Study Notes: An Antibody Fv Against a MarR Family Transcriptional Regulator

A tyrosine touched by both antibody chains sits at the heart of this site. The target is a MarR family transcriptional regulator from Halobacteria, one of a family of DNA-binding proteins that control genes. The binder is an antibody Fv with a heavy chain (HC) and a light chain (LC). Every structure and every outcome below is a computer prediction; none comes from a laboratory measurement.

Target sequence: MRKSGKWMVLLDERILELFVESDEDYMSVSEIAEHPRIPYSSQYVGQRSRKLANHGLLYAVGNGMYTLTDEGEAYLKGEYNAAENGNAEVSTSEDAGETQDEA

Starting design: VH: EVQLQESGPGLVKPSQSLSLTCTVTGYSITDDQWWNWLRQLPGNKLEWMGYITPSGYTYYNPSLKRRISITRDTSKNQFFLQLNSVTTEDTATYYCARLDVLETSSLDYWGQGTSVTVSS VL: DIQMTQTTSSLSASLGDRVTISCRASQDVLNVLNWYQQKPDGTVKLLIYYASSLHSGVPSRFSGSGSGTDYSLTISNLDQDDIATYFCQQNIQRTPTFGGGTKLEIK

Folding the sequences together gives this model.
């Protein structure tokens, strides 16, 4: 069972899933928005991709391109709790105990 | 215009913690960009240390072995570096910088740098 | 980590010259490659992003090129203000890495 954060919306799940299904390690917002299972504008997809990167599930590499992080992959497997802001260890049971400032 | 300025002690004793402040003007640190610490070690060796995002998520260079902590005070538009258990090998010029994650994937604004010596 | 190599650590040239600084990555960085200028006083500025895109306010005599693992910075019509150390940097991975720098001096 995936452990979503209150900040997440359904589109976030669909975006992350595309990275797992893709043969490419990197995708642009345009490529994501063109996918048949993504019925949203590239502007909205871009907004959500930035949000996912700000929460550590994607990594932004410029020109609207992103890649999936270890945390993003672990989230999809139910092994990462996206409800918590933090630098979580995704493959080990290490504590995500580094202090995060609140906005 | 976006400006960053490092501040903090220039001399730290071994085994203690190094603490630095980056003060940002002209852009909110809770806006879209990511806030980084870097250092330049002897021999022109630039090393990225870590960043903090608008959501408060942090990611650190694995080489720093969890000695590093990056935090922020959004009310003062400042972010901070703490490096624990320093040795003389941590003697460097320290920089804060903004990573533009929207377009360029580059460190587009840097502080002027602050020299830190770790010495008995 | 991706290693970035600038084999030339120091370069001497005359005013008005055209110089080329090389950078090699240990693996493909997909043009996510930046160039920075560090002046003698320690000030650092972005010059080129995404291998060849000129940052706002940078003179057009700076240009970047390359792909894959091999990248170059070219400075045309060398000016006294170009005395600096130049660094390449990859940002394709979450741990960005820099080249060792190339120090440019004017004869």

Residues are numbered sequentially along each chain. The central tyrosine is target Tyr59. In the starting design, HC Trp34 and HC Tyr51 pack against it, LC Asn91 hydrogen-bonds to it, and LC Arg94 packs on it while forming a salt bridge with target Glu71. Nearby, HC CDR2 covers target Asn54 and His55. In each question, the parent is the best design so far, and a mutant replaces it only if it is predicted to bind better.

1. Q: LC Leu30 sits in CDR1. What does the mutation L30S do to the starting design? A: The predicted effect is negative, so the parent stays. Leu30 packs on target Tyr26, whereas Ser30 makes no lasting contact with the target. HC Ser105 and LC Ile92 also lose their packing on target Val61. A likely reason is size: serine is too short to cover the tyrosine.

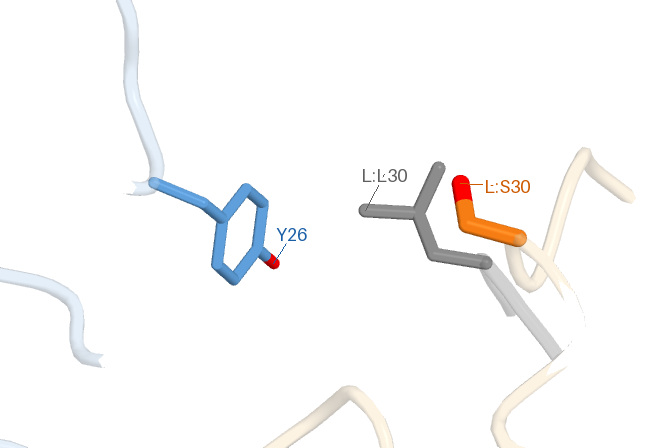
LC L30S beside target Tyr26, with the old side chain in gray, the new one in orange and the target in blue. Here and below, any dashes link polar atoms that lie close in one sampled model; some don't hold up in repeat predictions, and the text doesn't count them.

2. Q: LC Asn91 lies in CDR3. How does the mutation N91P change the design? A: A large gain in affinity is predicted, and this mutant becomes the parent. The Asn91 side chain hydrogen-bonds to target Tyr59; Pro91 keeps a bond to that residue through its backbone instead. The pose shifts, and the LC Tyr50 side chain gains a hydrogen bond to the backbone of target Asn63. On the other side of the ledger, HC Glu103 loses its backbone pairing with Asn63, and HC Ser105 loses its contacts with Val61. With gains and losses mixed, the contacts do not explain the size of the improvement.

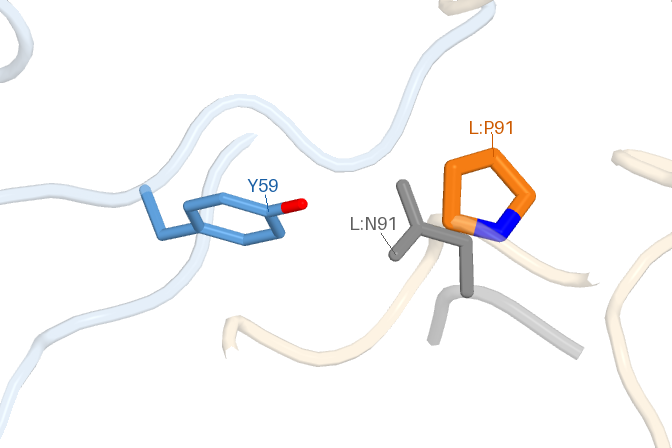
LC N91P and target Tyr59.

3. Q: LC Ile92 is the next residue in CDR3. What follows from the mutation I92Y? A: Predicted affinity is lower, and the mutant is set aside. In the parent, Ile92 packs on target Val61; Tyr92 packs on target Tyr26 instead, and the pose shifts. LC Leu30 loses its place on Tyr26, and LC Tyr50 loses its bond to the Asn63 backbone, although HC Glu103 regains its backbone pairing with Asn63. Perhaps the bulkier tyrosine crowds out Leu30.

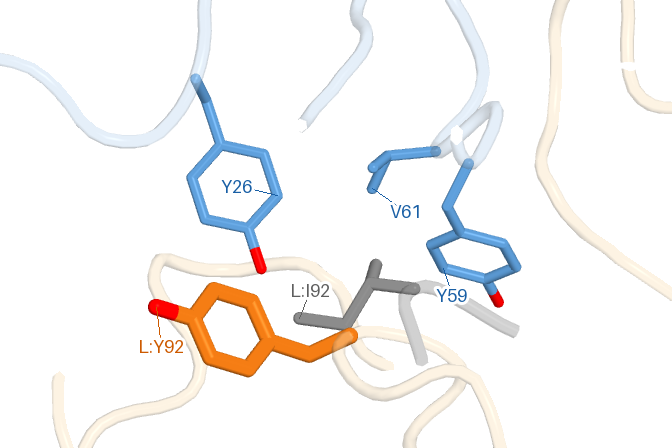
LC I92Y with target Tyr26, Tyr59 and Val61.

4. Q: HC Tyr59, in CDR2, shares its number with the target's central tyrosine but belongs to the binder. What is the effect of the mutation Y59L? A: It is predicted to weaken binding greatly, so the parent is kept. HC Tyr59 only grazes target Glu71, and Leu59 has no steady contact at all. The pose also shifts. So slight a contact does not account for so large a loss, and the cause stays open.

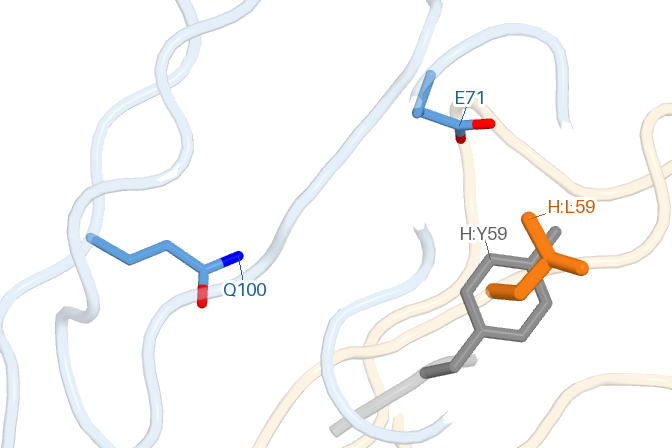
HC Y59L with target Glu71 and Gln100.

5. Q: Two mutations are made together, HC T53S in CDR2 + LC L30H in CDR1. How does the double mutant fare? A: A large loss is predicted, and the parent is unchanged. In the parent, the HC Thr53 side chain hydrogen-bonds to the backbone of target Asn54 and packs on that residue, while LC Leu30 packs on target Tyr26. The mutant's modelled pose is too uncertain for its contacts to be read. The result therefore has no structural explanation, and neither mutation can be blamed alone.

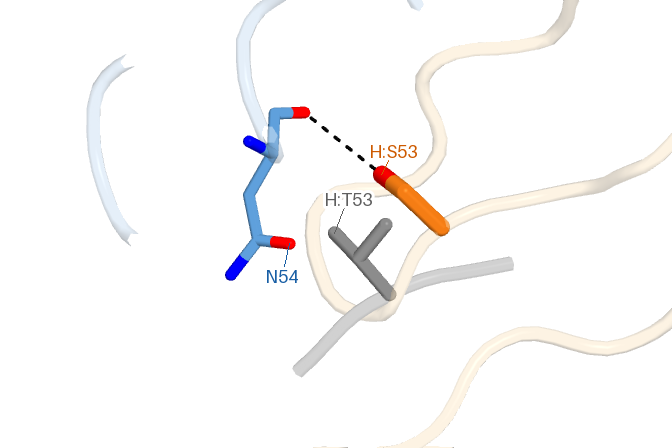
HC T53S and target Asn54.

6. Q: Another pair falls entirely in the light chain: Y50F in CDR2 + R94L in CDR3. What is the outcome? A: The predicted effect is strongly negative, and the parent stays. Phe50 still packs on target Asn63, and now on Gly62, but it has no hydroxyl and loses the bond to the Asn63 backbone. Leu94 still packs on target Tyr59 and Thr69 but gives up the salt bridge with Glu71. The pose shifts, and HC Ser105 gains a bond to the Val61 backbone. Losing a positive charge beside an acidic residue is a plausible cause, though the pair cannot be separated.

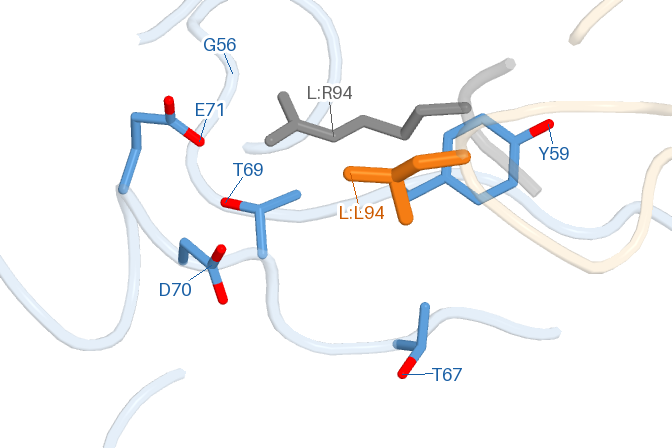
LC R94L with target Gly56, Tyr59, Thr67, Thr69, Asp70 and Glu71.

7. Q: HC Leu102 is in CDR3. What does the mutation L102F bring? A: It is predicted to strengthen binding, and the mutant is the new parent. Leu102 packs only on target Arg50. After a shift in pose, Phe102 packs on Arg50, Ala53, Ala60 and Tyr66, and its backbone pairs with that of target Asn63. The larger, aromatic side chain probably helps by covering more of this mostly nonpolar patch.

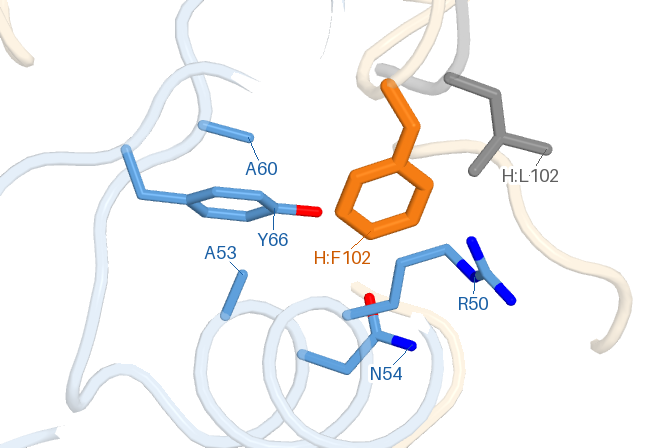
HC L102F with target Arg50, Ala53, Asn54, Ala60 and Tyr66, the old binder laid onto the new pose.

8. Q: Two more light-chain mutations in CDR3 arrive together, Q93K + P96A. Where do they take the design? A: Predicted affinity is higher, and this double mutant becomes the parent. Lys93 keeps the backbone hydrogen bond that Gln93 makes to target Tyr59, and residue 96 has no steady target contact before or after. The new contacts lie elsewhere: HC Val101 pairs with target Gly62 backbone to backbone, and the LC Ile92 backbone bonds to target Tyr26. Nothing here shows which mutation matters.

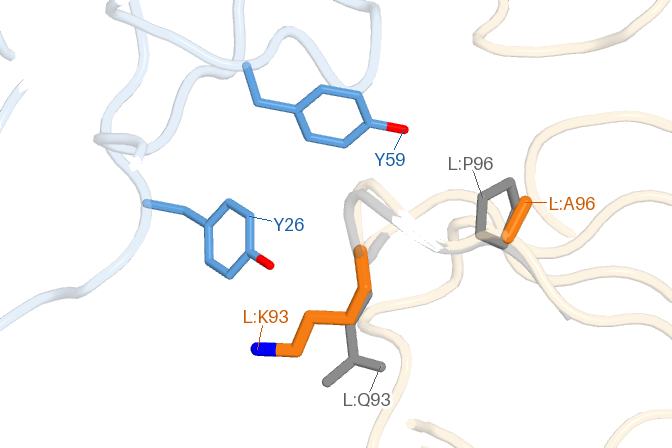
LC Q93K and P96A with target Tyr26 and Tyr59, the old binder laid onto the new pose.

9. Q: HC position 102 is tested again. What happens to the current parent with F102T? A: A loss is predicted, so the parent remains. Phe102 packs on target Arg50, Ala53, Asn54, Ala60 and Tyr66 and pairs with the Asn63 backbone; Thr102 merely brushes Arg50. The pose shifts, and the backbone bonds from HC Val101 to Gly62 and from LC Ile92 to Tyr26 disappear. Threonine is probably too small to cover the patch.

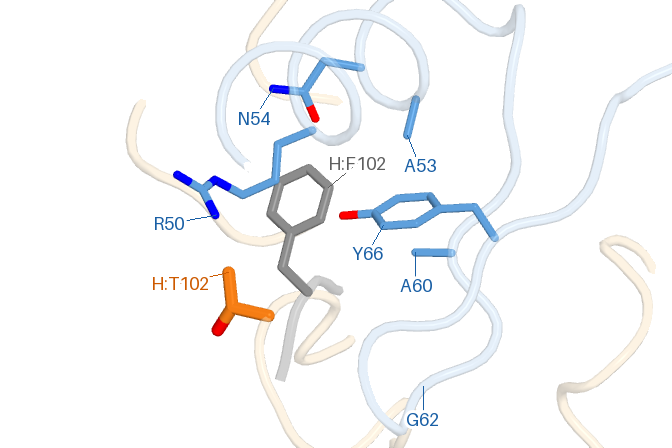
HC F102T with target Arg50, Ala53, Asn54, Ala60, Gly62 and Tyr66.

10. Q: LC Leu30 also returns, this time with the mutation L30Q. Does glutamine alter the prediction? A: Predicted affinity is about the same, and the parent is kept. Leu30 packs on target Tyr26, while Gln30 touches it only lightly. Glutamine is longer than serine, which may be why it keeps some contact here.

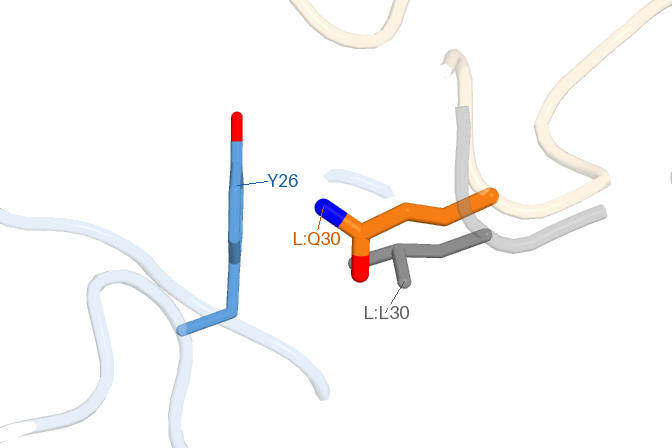
LC L30Q and target Tyr26.

11. Q: HC Pro54 sits in CDR2. What does the mutation P54A change? A: There is essentially no predicted effect, and the parent stays. Pro54 packs on target Asn54; the smaller Ala54 just reaches it. The pose shifts, and the HC Ser55 side chain loses its bond to the Asn54 backbone. The contacts do not show what offsets these losses.

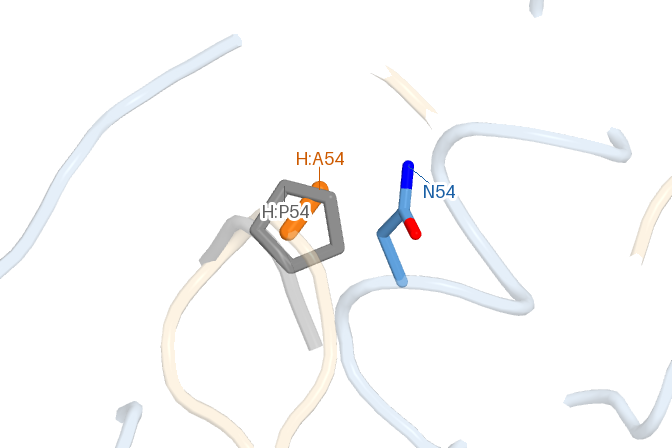
HC P54A and target Asn54, the old binder laid onto the new pose.

12. Q: HC Asp32, in CDR1, is an acidic residue. What is predicted for the mutation D32S? A: Binding is predicted to be nearly unchanged, so the parent holds. Asp32 forms a salt bridge with target Arg50 and a hydrogen bond to target Asn54; Ser32 has no steady contact. The pose shifts, and HC Val101, Phe102 and Glu103 lose their backbone pairings with Gly62 and Asn63, while LC Val32 newly packs on Gly62. The salt bridge, it seems, is not essential in this model.

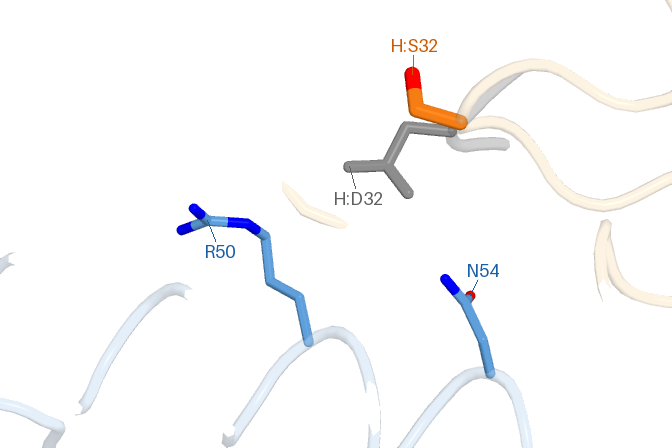
HC D32S with target Arg50 and Asn54.

13. Q: HC Tyr57 is in CDR2. What if the mutation Y57F removes its hydroxyl? A: The prediction barely moves, and the parent is retained. Both residues pack on target His55 and Gly56. Tyr57 also hydrogen-bonds to target Glu71, whereas Phe57 packs against it. The aromatic ring, common to both, probably matters more than the hydroxyl.

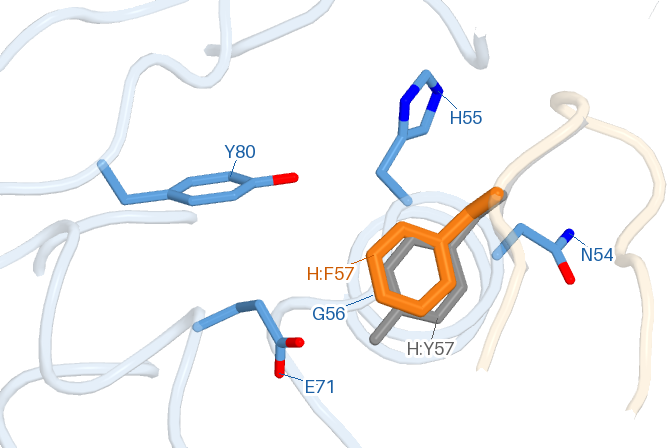
HC Y57F with target Asn54, His55, Gly56, Glu71 and Tyr80, the old binder laid onto the new pose.

14. Q: HC Asp32 is now replaced by proline, D32P. How does this mutant compare? A: It is predicted to weaken binding, and the parent stays. Pro32, like Ser32, loses the salt bridge with target Arg50 and the bond to target Asn54; HC Val101 also loses its pairing with Gly62. Since serine gives up the same side-chain contacts at no predicted cost, the contacts do not explain why proline does worse.

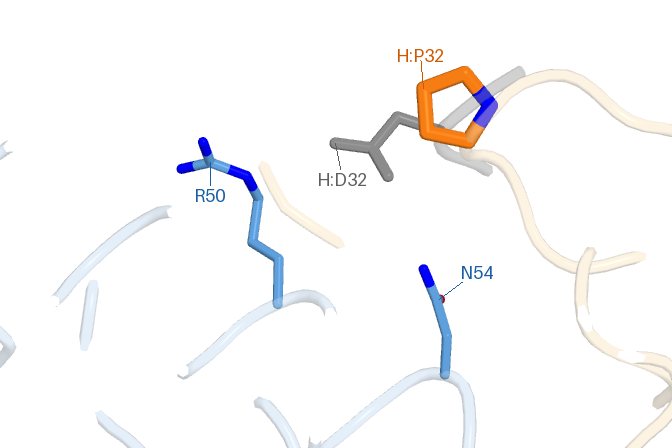
HC D32P with target Arg50 and Asn54.

15. Q: HC Phe102 is changed to another nonpolar residue, F102M. Can methionine stand in? A: The predicted effect is negative, and the parent is kept. Met102 packs only on target Arg50, leaving Ala53, Asn54, Ala60 and Tyr66. The pose shifts, and the contacts of HC Val101 with Gly62, HC Ser105 with Val61 and the LC Ile92 backbone with Tyr26 are lost. Being nonpolar is apparently not enough; the aromatic ring seems to matter.

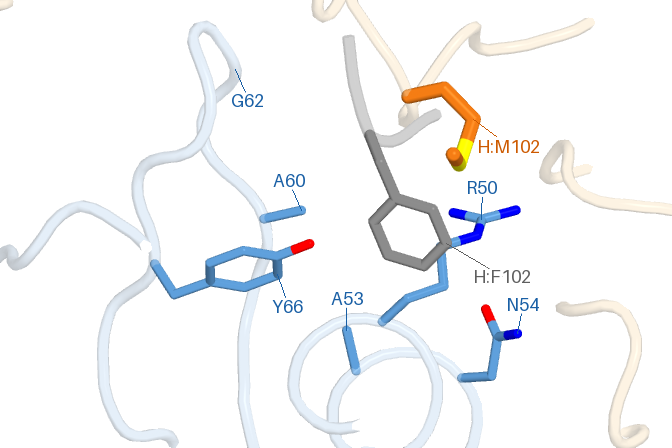
HC F102M with target Arg50, Ala53, Asn54, Ala60, Gly62 and Tyr66.

The best design is the mutant from question 8, which carries LC N91P, HC L102F and LC Q93K + P96A. Its predicted affinity is much higher than that of the starting design, and its modelled interface is confident.

Final design: VH: EVQLQESGPGLVKPSQSLSLTCTVTGYSITDDQWWNWLRQLPGNKLEWMGYITPSGYTYYNPSLKRRISITRDTSKNQFFLQLNSVTTEDTATYYCARLDVFETSSLDYWGQGTSVTVSS VL: DIQMTQTTSSLSASLGDRVTISCRASQDVLNVLNWYQQKPDGTVKLLIYYASSLHSGVPSRFSGSGSGTDYSLTISNLDQDDIATYFCQQPIKRTATFGGGTKLEIK

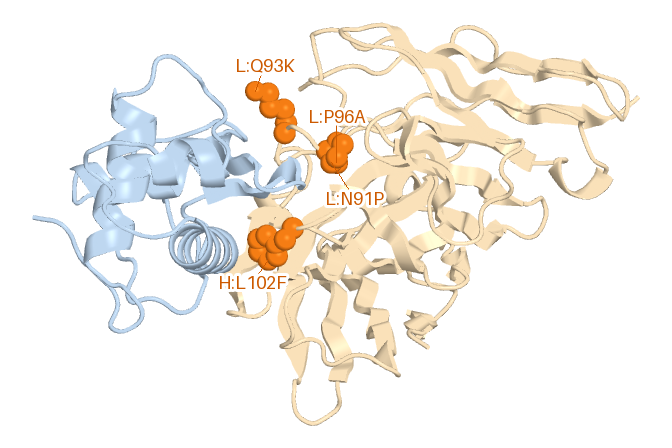
The whole final complex, with the target in pale blue, the binder in pale orange and the side chains that differ from the start as orange spheres.

What does this target want from a binder? The predictions favor a large aromatic residue at HC 102, where phenylalanine spreads over target Arg50, Ala53, Asn54, Ala60 and Tyr66; leucine, threonine and methionine all cover less and rank lower. At HC 57 an aromatic ring suffices, with or without its hydroxyl. HC 59 is best left as tyrosine, for reasons the contacts do not reveal.

In the light chain, proline is favored over asparagine at 91, and isoleucine over tyrosine at 92. Position 30 needs enough length to reach target Tyr26: leucine and glutamine serve, while serine, tested in the starting design, falls short. Keeping LC Arg94 opposite target Glu71, and LC Tyr50 near Asn63, looks prudent, but those two were changed only together. The same doubt covers HC Thr53, changed only alongside LC Leu30, and the helpful pair at LC 93 and 96.

Some positions are forgiving. HC 54 accepts alanine, and HC 32 accepts serine but not proline. What the predictions advise against is shrinking or flattening the contact at HC 102, adding bulk at LC 92, and assuming that every lost hydrogen bond or salt bridge must carry a cost.